# Mutating a minibinder against a cyclic di-GMP phosphodiesterase

The target was a cyclic di-GMP phosphodiesterase from Eubacteriales.

Target sequence: MSNDNDFDLFESNIDDLLKLLKFDSNTYKHSMNVAQYSKKFTELLGDEVNINTIYYSGLFHDIGKIKVDSSILNKKSELKPEEFSSMMKHSQFGYNILKRTHMPKEMKFAAFFHHERWDGKGYPWHLEAGQIPKVARLISICDVFDALTSDRPYRKAYSIEKALNIMQNSKGQFDRELFKAFIDNLDSIIDR

Starting binder: MKEEYKERLKELMELLKKTNDPELKEEFFKVTREAIRTSSEDELDEYFSTDEFQDFLNNYDVF

Modelled complex:
């Protein structure tokens, strides 16, 4: 007889979040790639953090997009300022979704802060440098890399070389030491 | 997180509910960044997870 007193709330909540993430196939595929890159990158760095927590941080960094109006999320032209303000809210929506499902702080911080920039010009808090949680700094690099190297409806994927050149020329966006480590380990990060 | 930051942020949130003053917004960001610089990640997660803080962010345009 099956005994359901073994509470596996974490895994059940992860499964529910996965079902929600599949609301959009492009977001789901992107999220899977970021999860895998983030996990591999963290393994190569030798950090003390739980690797599964980093994987899930990458996987659910954009979960808040489920609450962004689909007309804004899928708009094919430049967003108006109020629409961009609405798009930016996916970071706080993600935090709240992950809070309500009892996820670790790393996952919540990744969702909330993965758009902060090393130079303080990001969102939502204009954090700079070491104020940004490391998990968010790491996922930001993986997020942008995947976005540049994946096909889009209106733009083919860039080559890895071009993507890295674009990222290197994004002055002030990334933690320099972390980005250098990403470049130095890239072949291993993308090797399945 | 230091109690002085919690008290100041509460005051600023109450003021920002009443007025859209750019100087108060900048002060809110300044105090928040100082709290982040001086607090552990666990302390920050505890504060950011409060219903008061989340309700403020969801209902008032501070960004």
């Amino acid at each position: 007889m099956s005994n359901d007193n073994d509470f596996d709330l974490f895994e059940s909540n992860i499964d529910d979040l996965l079902k929600l993430l599949k609301f959009d196939s492009n977001t789901y595929k992107h999220s899977m790639n970021v999860a895998q890159y983030s996990k591999k990158f963290t393994e190569l760095l030798g950090d003390e953090v739980n690797i599964n927590t980093i994987y899930y941080s990458g996987l659910f960094h954009d979960i808040g997009k489920i609450k962004v109006d689909s007309s804004i999320l899928n708009k094919k032209s430049e967003l108006k300022p109020e629409e961009f303000s609405s798009m930016m809210k996916h970071s706080q929506f993600g935090y709240n979704i992950l809070k309500r499902t009892h996820m670790p702080k790393e996952m919540k911080f990744a969702a909330f802060f993965h758009h902060e920039r090393w130079d303080g010009k990001g969102y939502p808090w204009h954090l700079e440098a070491g104020q940004i949680p490391k998990v968010a700094r790491l996922i930001s690099i993986c997020d942008v890399f995947d976005a540049l190297t994946s096909d889009r409806p209106y733009r083919k994927a860039y080559s890895i070389e071009k993507a890295l050149n674009i990222m290197q020329n994004s002055k002030g966006q990334f933690d320099r030491e972390l980005f250098k480590a990403f470049i130095d380990n890239l072949d291993s990060i993308i090797d399945r | 997180m230091k109690e002085e930051y919690k008290e100041r942020l509460k005051e600023l949130m109450e003021l920002l509910k009443k007025t859209n003053d750019p100087e108060l917004k900048e002060e809110f960001f300044k105090v928040t960044r100082e709290a982040i610089r001086t607090s552990s990640e666990d302390e920050l997660d505890e504060y950011f997870s409060t219903d008061e803080f989340q309700d403020f962010l969801n209902n008032y345009d501070v960004f």

All structures and binding outcomes here were predicted by computation, and none was measured.

## 1. E41P + L57Y

With E41P + L57Y in the binder, predicted binding fell sharply from the baseline, the best design so far and initially the starting sequence. E41 had rested against the target's K105 and F109, and L57 against its F112 and W125. The candidate could not be placed reliably. Proline may have disturbed helix 3, or tyrosine may have crowded the two target rings.

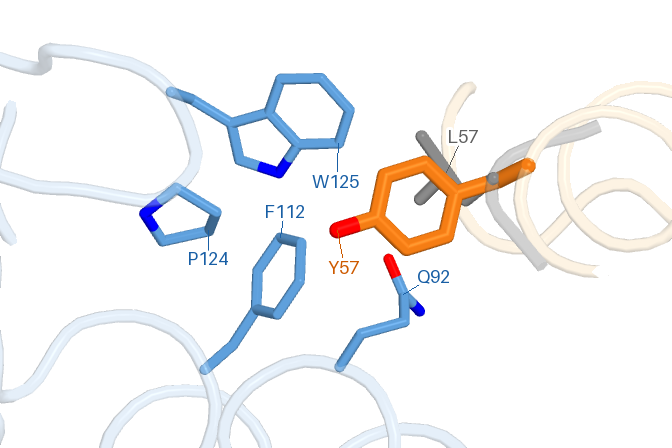
L57Y near the target's Q92, F112, P124 and W125, with the old side chain gray, the new one orange and target residues blue. Here and below, any dashes link polar atoms that lie close in one sampled model; the text follows the consensus of the predictions, so the two can differ.

## 2. T32V + E41Q

T32V + E41Q was predicted to be highly detrimental, and no dependable pose emerged. T32, on helix 2, had lain against the target's W125. Valine kept roughly its shape, while glutamine removed a negative charge beside the target's K105. Either could have been responsible.

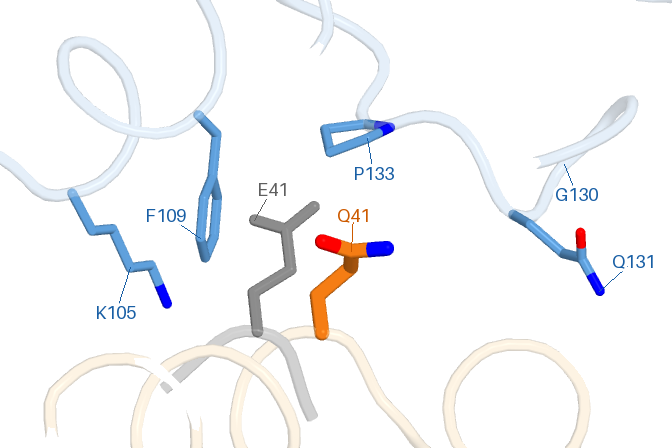
E41Q with the target's K105, F109, G130, Q131 and P133.

## 3. E7K + T32V

E7K + T32V made little difference to predicted binding and was not kept. Position 7, on helix 1, had no lasting target contact with either charge. V32 met the target's W125 as threonine had, although the binder's F48 left target Y95. Valine thus looked tolerable, shifting suspicion for the previous loss toward E41Q.

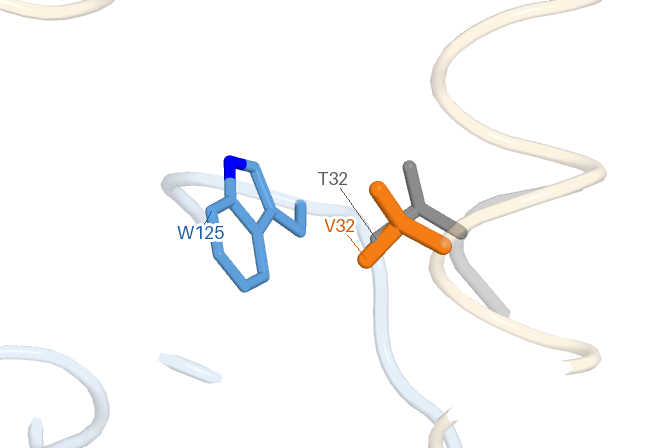
T32V beside the target's W125.

## 4. T32L + R33D + F48Y

Carrying T32L + R33D + F48Y, the binder was predicted to interact far more weakly, with no trustworthy pose. T32 had touched the target's W125, R33 had grazed that same loop, and F48 had leaned on target Y95. Added bulk, a reversed charge and a new hydroxyl arrived together, so their effects were inseparable.

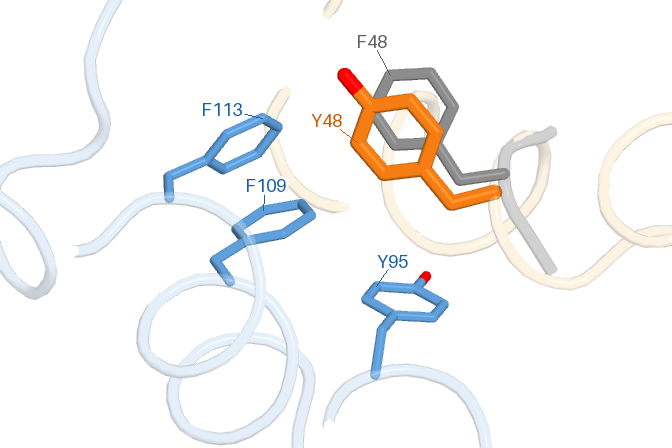
F48Y laid onto the baseline's pose, with the target's Y95, F109 and F113.

## 5. D42A + D45Y

The D42A + D45Y candidate ranked far below the baseline for predicted binding, and its position on the target was uncertain. D42 had formed a salt bridge with the target's K105. D45 had paired with target K108, hydrogen-bonded to Y95 and packed against K105 and F109. Removing both carboxylates probably cost helix 3 its match to this basic patch.

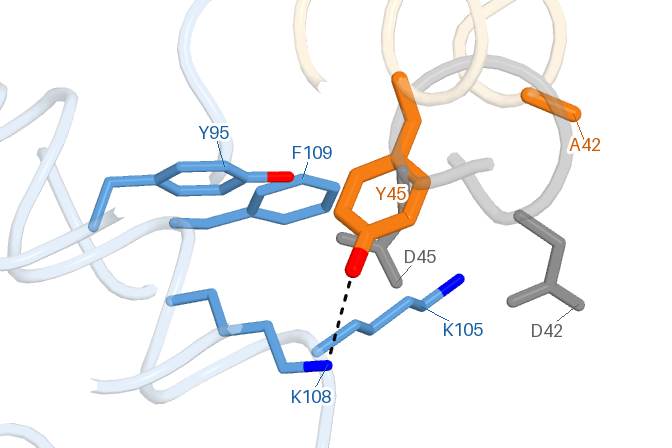
D42A and D45Y with the target's Y95, K105, K108 and F109.

## 6. Q54M + F63M

When Q54M + F63M was modeled, the complex was destabilized. M54 kept glutamine's contact with the target's Y95 and added N96. At the binder's tail, F63 had touched target P124, whereas M63 also reached M88, K89 and Y123. The binder's R33 even gained a backbone hydrogen bond with target Q131. These wider contacts did not explain the decline.

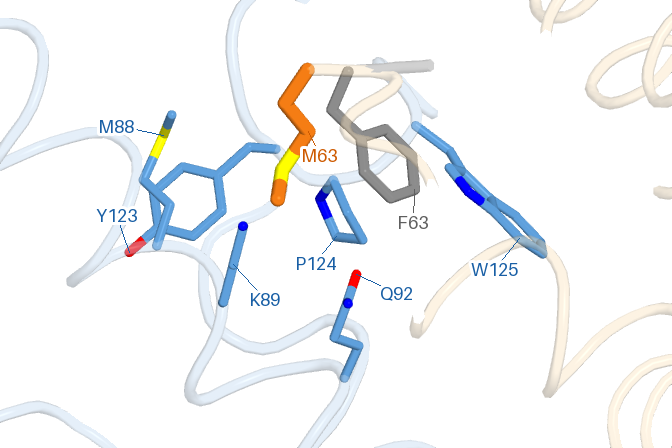
F63M among the target's M88, K89, Q92, Y123, P124 and W125.

## 7. D45N + L57A

With D45N + L57A, expected binding dropped steeply and no convincing pose remained. Asparagine kept aspartate's size but could not form its salt bridge with the target's K108. Alanine removed most of the side chain that had met target F112 and W125. Both losses could have mattered.

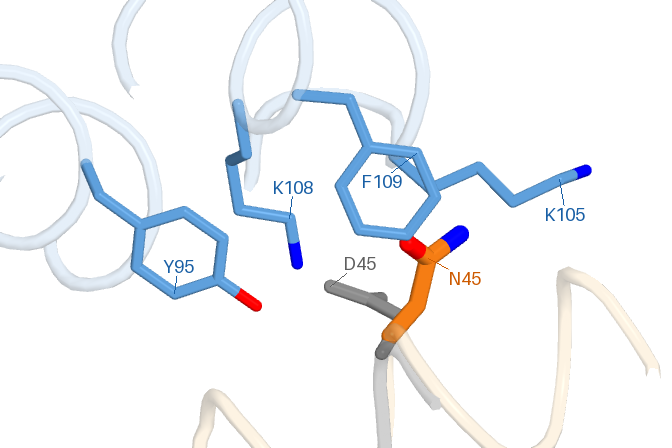
D45N laid onto the baseline's pose, with the target's Y95, K105, K108 and F109.

## 8. F29I + D45N

F29I + D45N was strongly unfavorable in the prediction, again without a reliable pose. Isoleucine replaced a ring that had lain against the target's W125 and H126. This second setback involving N45 suggested that the charge facing target K108 mattered, although D45N was never tested alone.

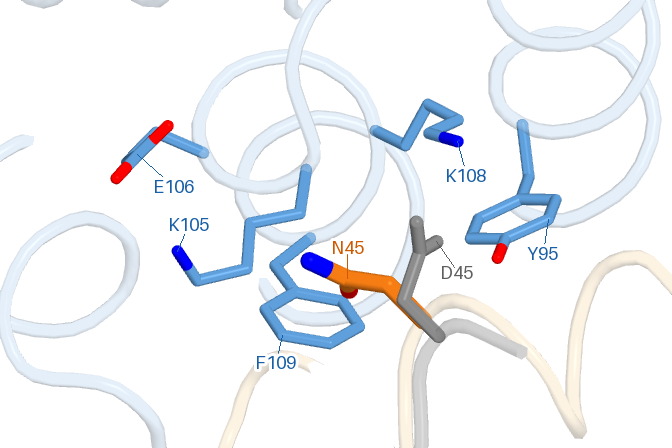
D45N laid onto the baseline's pose, with the target's Y95, K105, E106, K108 and F109.

## 9. F29G + E41S

F29G + E41S made predicted binding much stronger, and this candidate became the baseline. Glycine gave up nearly all of F29's contact with the target's W125 and H126, but the binder's R33 now packed against W125 and hydrogen-bonded to its backbone. Removing the ring may have let helix 2 settle differently.

S41 kept glutamate's contacts with target K105 and F109 and added a hydrogen bond to K105, so a negative charge was not essential here. The binder's F48 also reached target F112. Neither mutation could be credited alone.

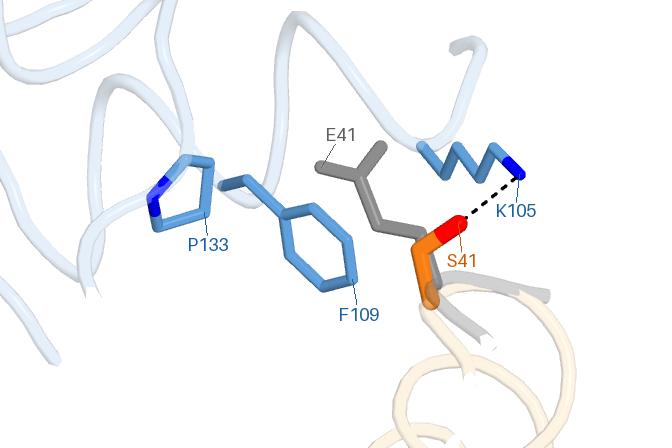
E41S with the target's K105, F109 and P133.

## 10. I36L + R37K

Carrying I36L + R37K, the binder had a far weaker predicted interaction and could not be positioned with confidence. In the baseline, I36 touched the target's W125 and L127, and R37 touched its Q131. Both mutations preserved chemical character, so the precise shape of helix 2 against this loop may have mattered.

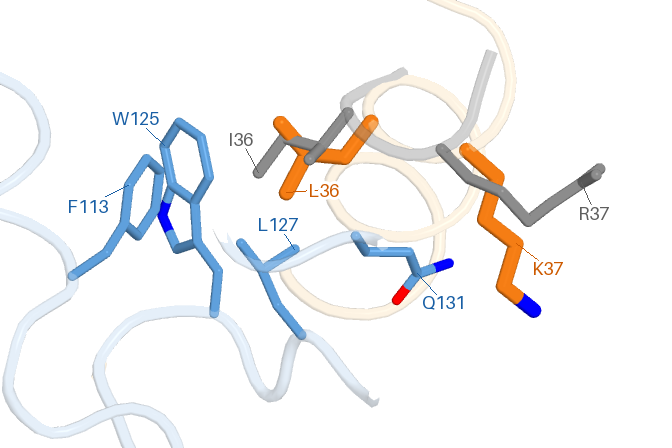
I36L and R37K with the target's F113, W125, L127 and Q131.

## 11. G29H + N58T

The G29H + N58T candidate ranked higher for predicted binding and was carried forward. Histidine restored packing against the target's W125, which glycine had only brushed. On helix 4, N58 had touched target F93, whereas T58 hydrogen-bonded to Q92.

The binder's Q54 switched its hydrogen bond from target N96 to Q92. L57 and F63 also packed against Q92, although L57 lost its backbone hydrogen bond there and its contact with target F112. Either the new ring or this regrouping could have helped.

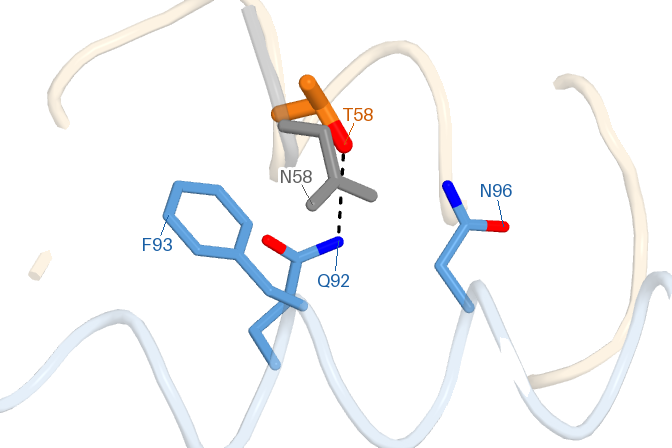
N58T with the target's Q92, F93 and N96.

## 12. Q54A + L57V

When Q54A + L57V was modeled, the complex was greatly destabilized. Q54 had engaged the target's Q92, Y95 and N96, but alanine touched only K99. V57 kept target W125 and lost Q92, and the binder's T58 lost its hydrogen bond to Q92 too. The shorter side chains apparently undid the cluster around that glutamine.

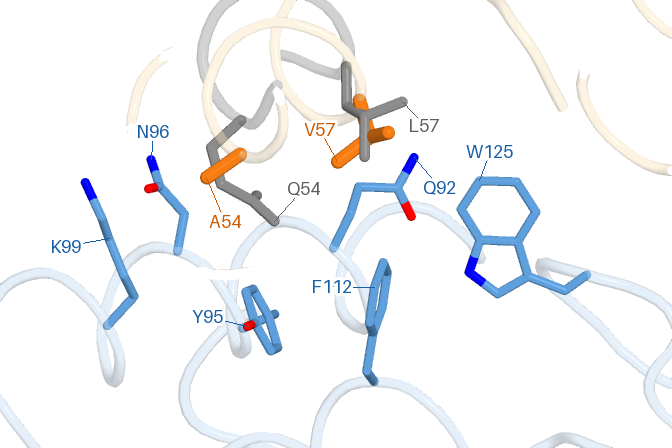
Q54A and L57V with the target's Q92, Y95, N96, K99, F112 and W125.

## 13. T32V + S41E + L44V

With T32V + S41E + L44V, predicted binding improved, giving a new baseline. V32 stayed against the target's W125. The restored E41 packed against target K105 and F109 without serine's hydrogen bond. V44 made firmer contact with F109 than leucine had, and the binder's D45 gained a backbone hydrogen bond with target Y95. A better seating of helix 3 was plausible, but no single mutation was isolated.

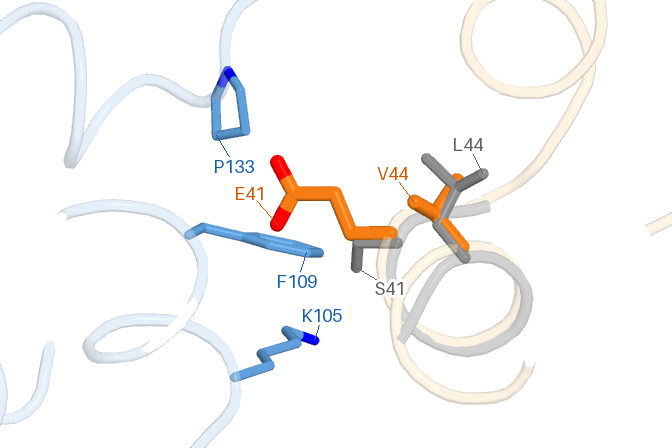
S41E and L44V with the target's K105, F109 and P133.

## 14. H29Y + D51E + F63L

H29Y + D51E + F63L was predicted to be very damaging. Y29 added target H126 to histidine's W125 contact, and E51 preserved the salt bridge with target K99. However, L63 only grazed target Q92, where phenylalanine had covered Q92, P124 and W125. The binder's R33 also stopped packing against W125, and Q54 and L57 released Q92. These losses probably outweighed the added contacts.

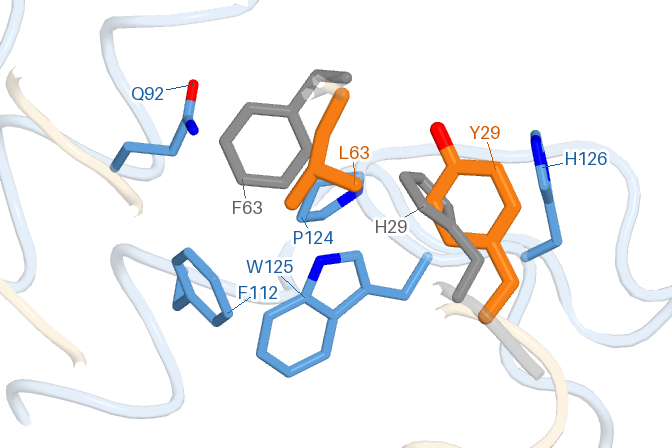
H29Y and F63L with the target's Q92, F112, P124, W125 and H126.

## 15. F48V + Q54M

F48V + Q54M made predicted binding much weaker. F48 had sat against the target's Y95, F112 and F113, and valine traded F113 for W125. M54 still packed against target Y95 and N96 but lost the hydrogen bond to Q92. The binder's F28 and R33 also came off target W125, suggesting that the disturbance reached helix 2.

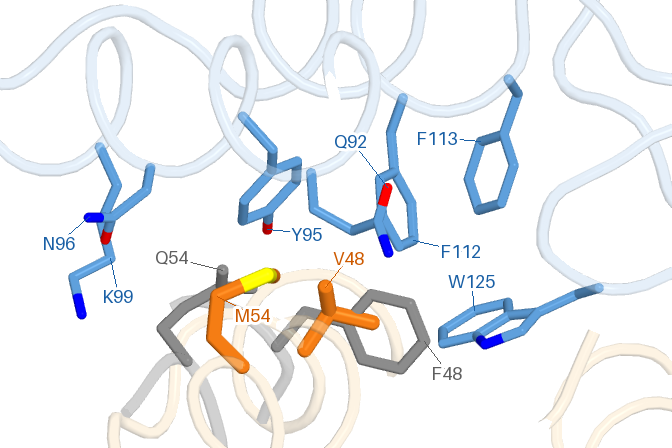
F48V and Q54M with the target's Q92, Y95, N96, K99, F112, F113 and W125.

## 16. V32G + E41Q + T58I

Carrying V32G + E41Q + T58I, the binder was expected to bind far less well. Glycine surrendered most of valine's contact with the target's W125. I58, lacking a hydroxyl, exchanged the hydrogen bond with target Q92 for packing against F93 and N96, and the binder's Q54 and L57 left Q92 as well. Q41 retained target K105 and F109, so the visible damage lay elsewhere.

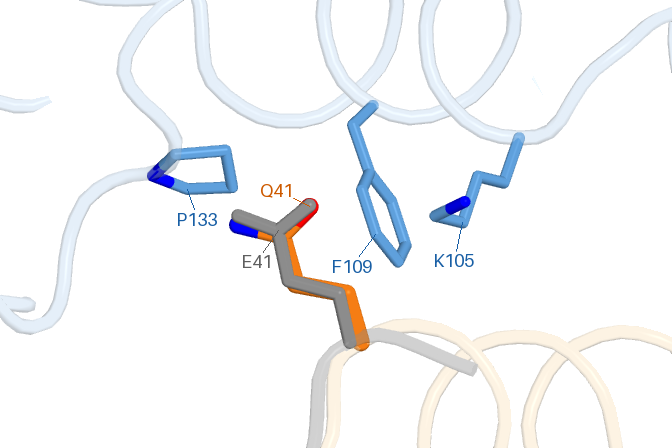
E41Q with the target's K105, F109 and P133.

## 17. H29S + D51Q

The H29S + D51Q candidate ranked below the baseline for predicted binding. Serine kept little of histidine's contact with the target's W125, and Q51 replaced the salt bridge to target K99 with a hydrogen bond. The binder's Q54 and T58 also lost their hydrogen bonds to target Q92. Since glycine had served at position 29 earlier, small size alone seemed an incomplete explanation.

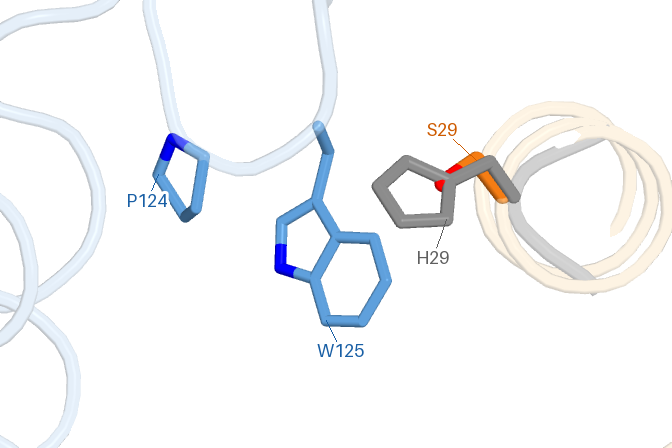
H29S with the target's P124 and W125.

## 18. R33L + L57S

When R33L + L57S was modeled, the complex became less stable. R33 had packed against the target's W125 and H126 and hydrogen-bonded to the W125 backbone, whereas leucine turned to L127 and Q131. S57 lost leucine's hold on target Q92 and W125. The binder's H29 took over the hydrogen bond to W125, but apparently could not offset the lost packing.

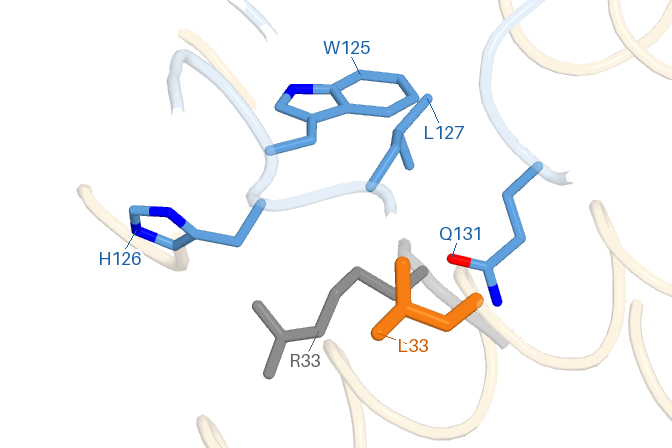
R33L with the target's W125, H126, L127 and Q131.

## What the predictions favored

Candidate 13 was the best overall, with a confidently modeled interface and far better predicted binding than the start. Its net mutations were F29H + T32V + L44V + N58T.

Final binder: MKEEYKERLKELMELLKKTNDPELKEEFHKVVREAIRTSSEDEVDEYFSTDEFQDFLTNYDVF

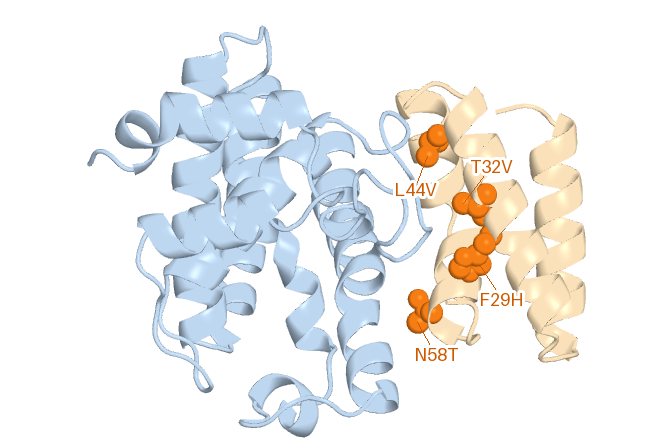
The final complex, with the target pale blue, the binder pale orange and side chains that differ from the start as orange spheres.

Because mutations came in groups, these preferences remained inferences. The predictions favored surrounding the target's W125 with binder F28, H29, V32, F53, L57 and F63, with R33 bonding to its backbone and I36 against neighboring L127. Position 29 did best as histidine, though glycine also served.

The target's aromatic patch at Y95, F109, F112 and F113 suited hydrophobic partners, binder V44 and F48. Its K105, K108 and K99 suited carboxylates at binder positions 42, 45 and 51, respectively. Position 41 accepted glutamate or serine, while both glutamine candidates fared poorly. Target Q92 favored hydrogen-bonding side chains at binder positions 54 and 58.

The predictions argued against neutralizing the binder's D45, making Q54 or T58 nonpolar, replacing R33, F48, L57 or F63, and assuming that conservative swaps at I36 and R37 were safe.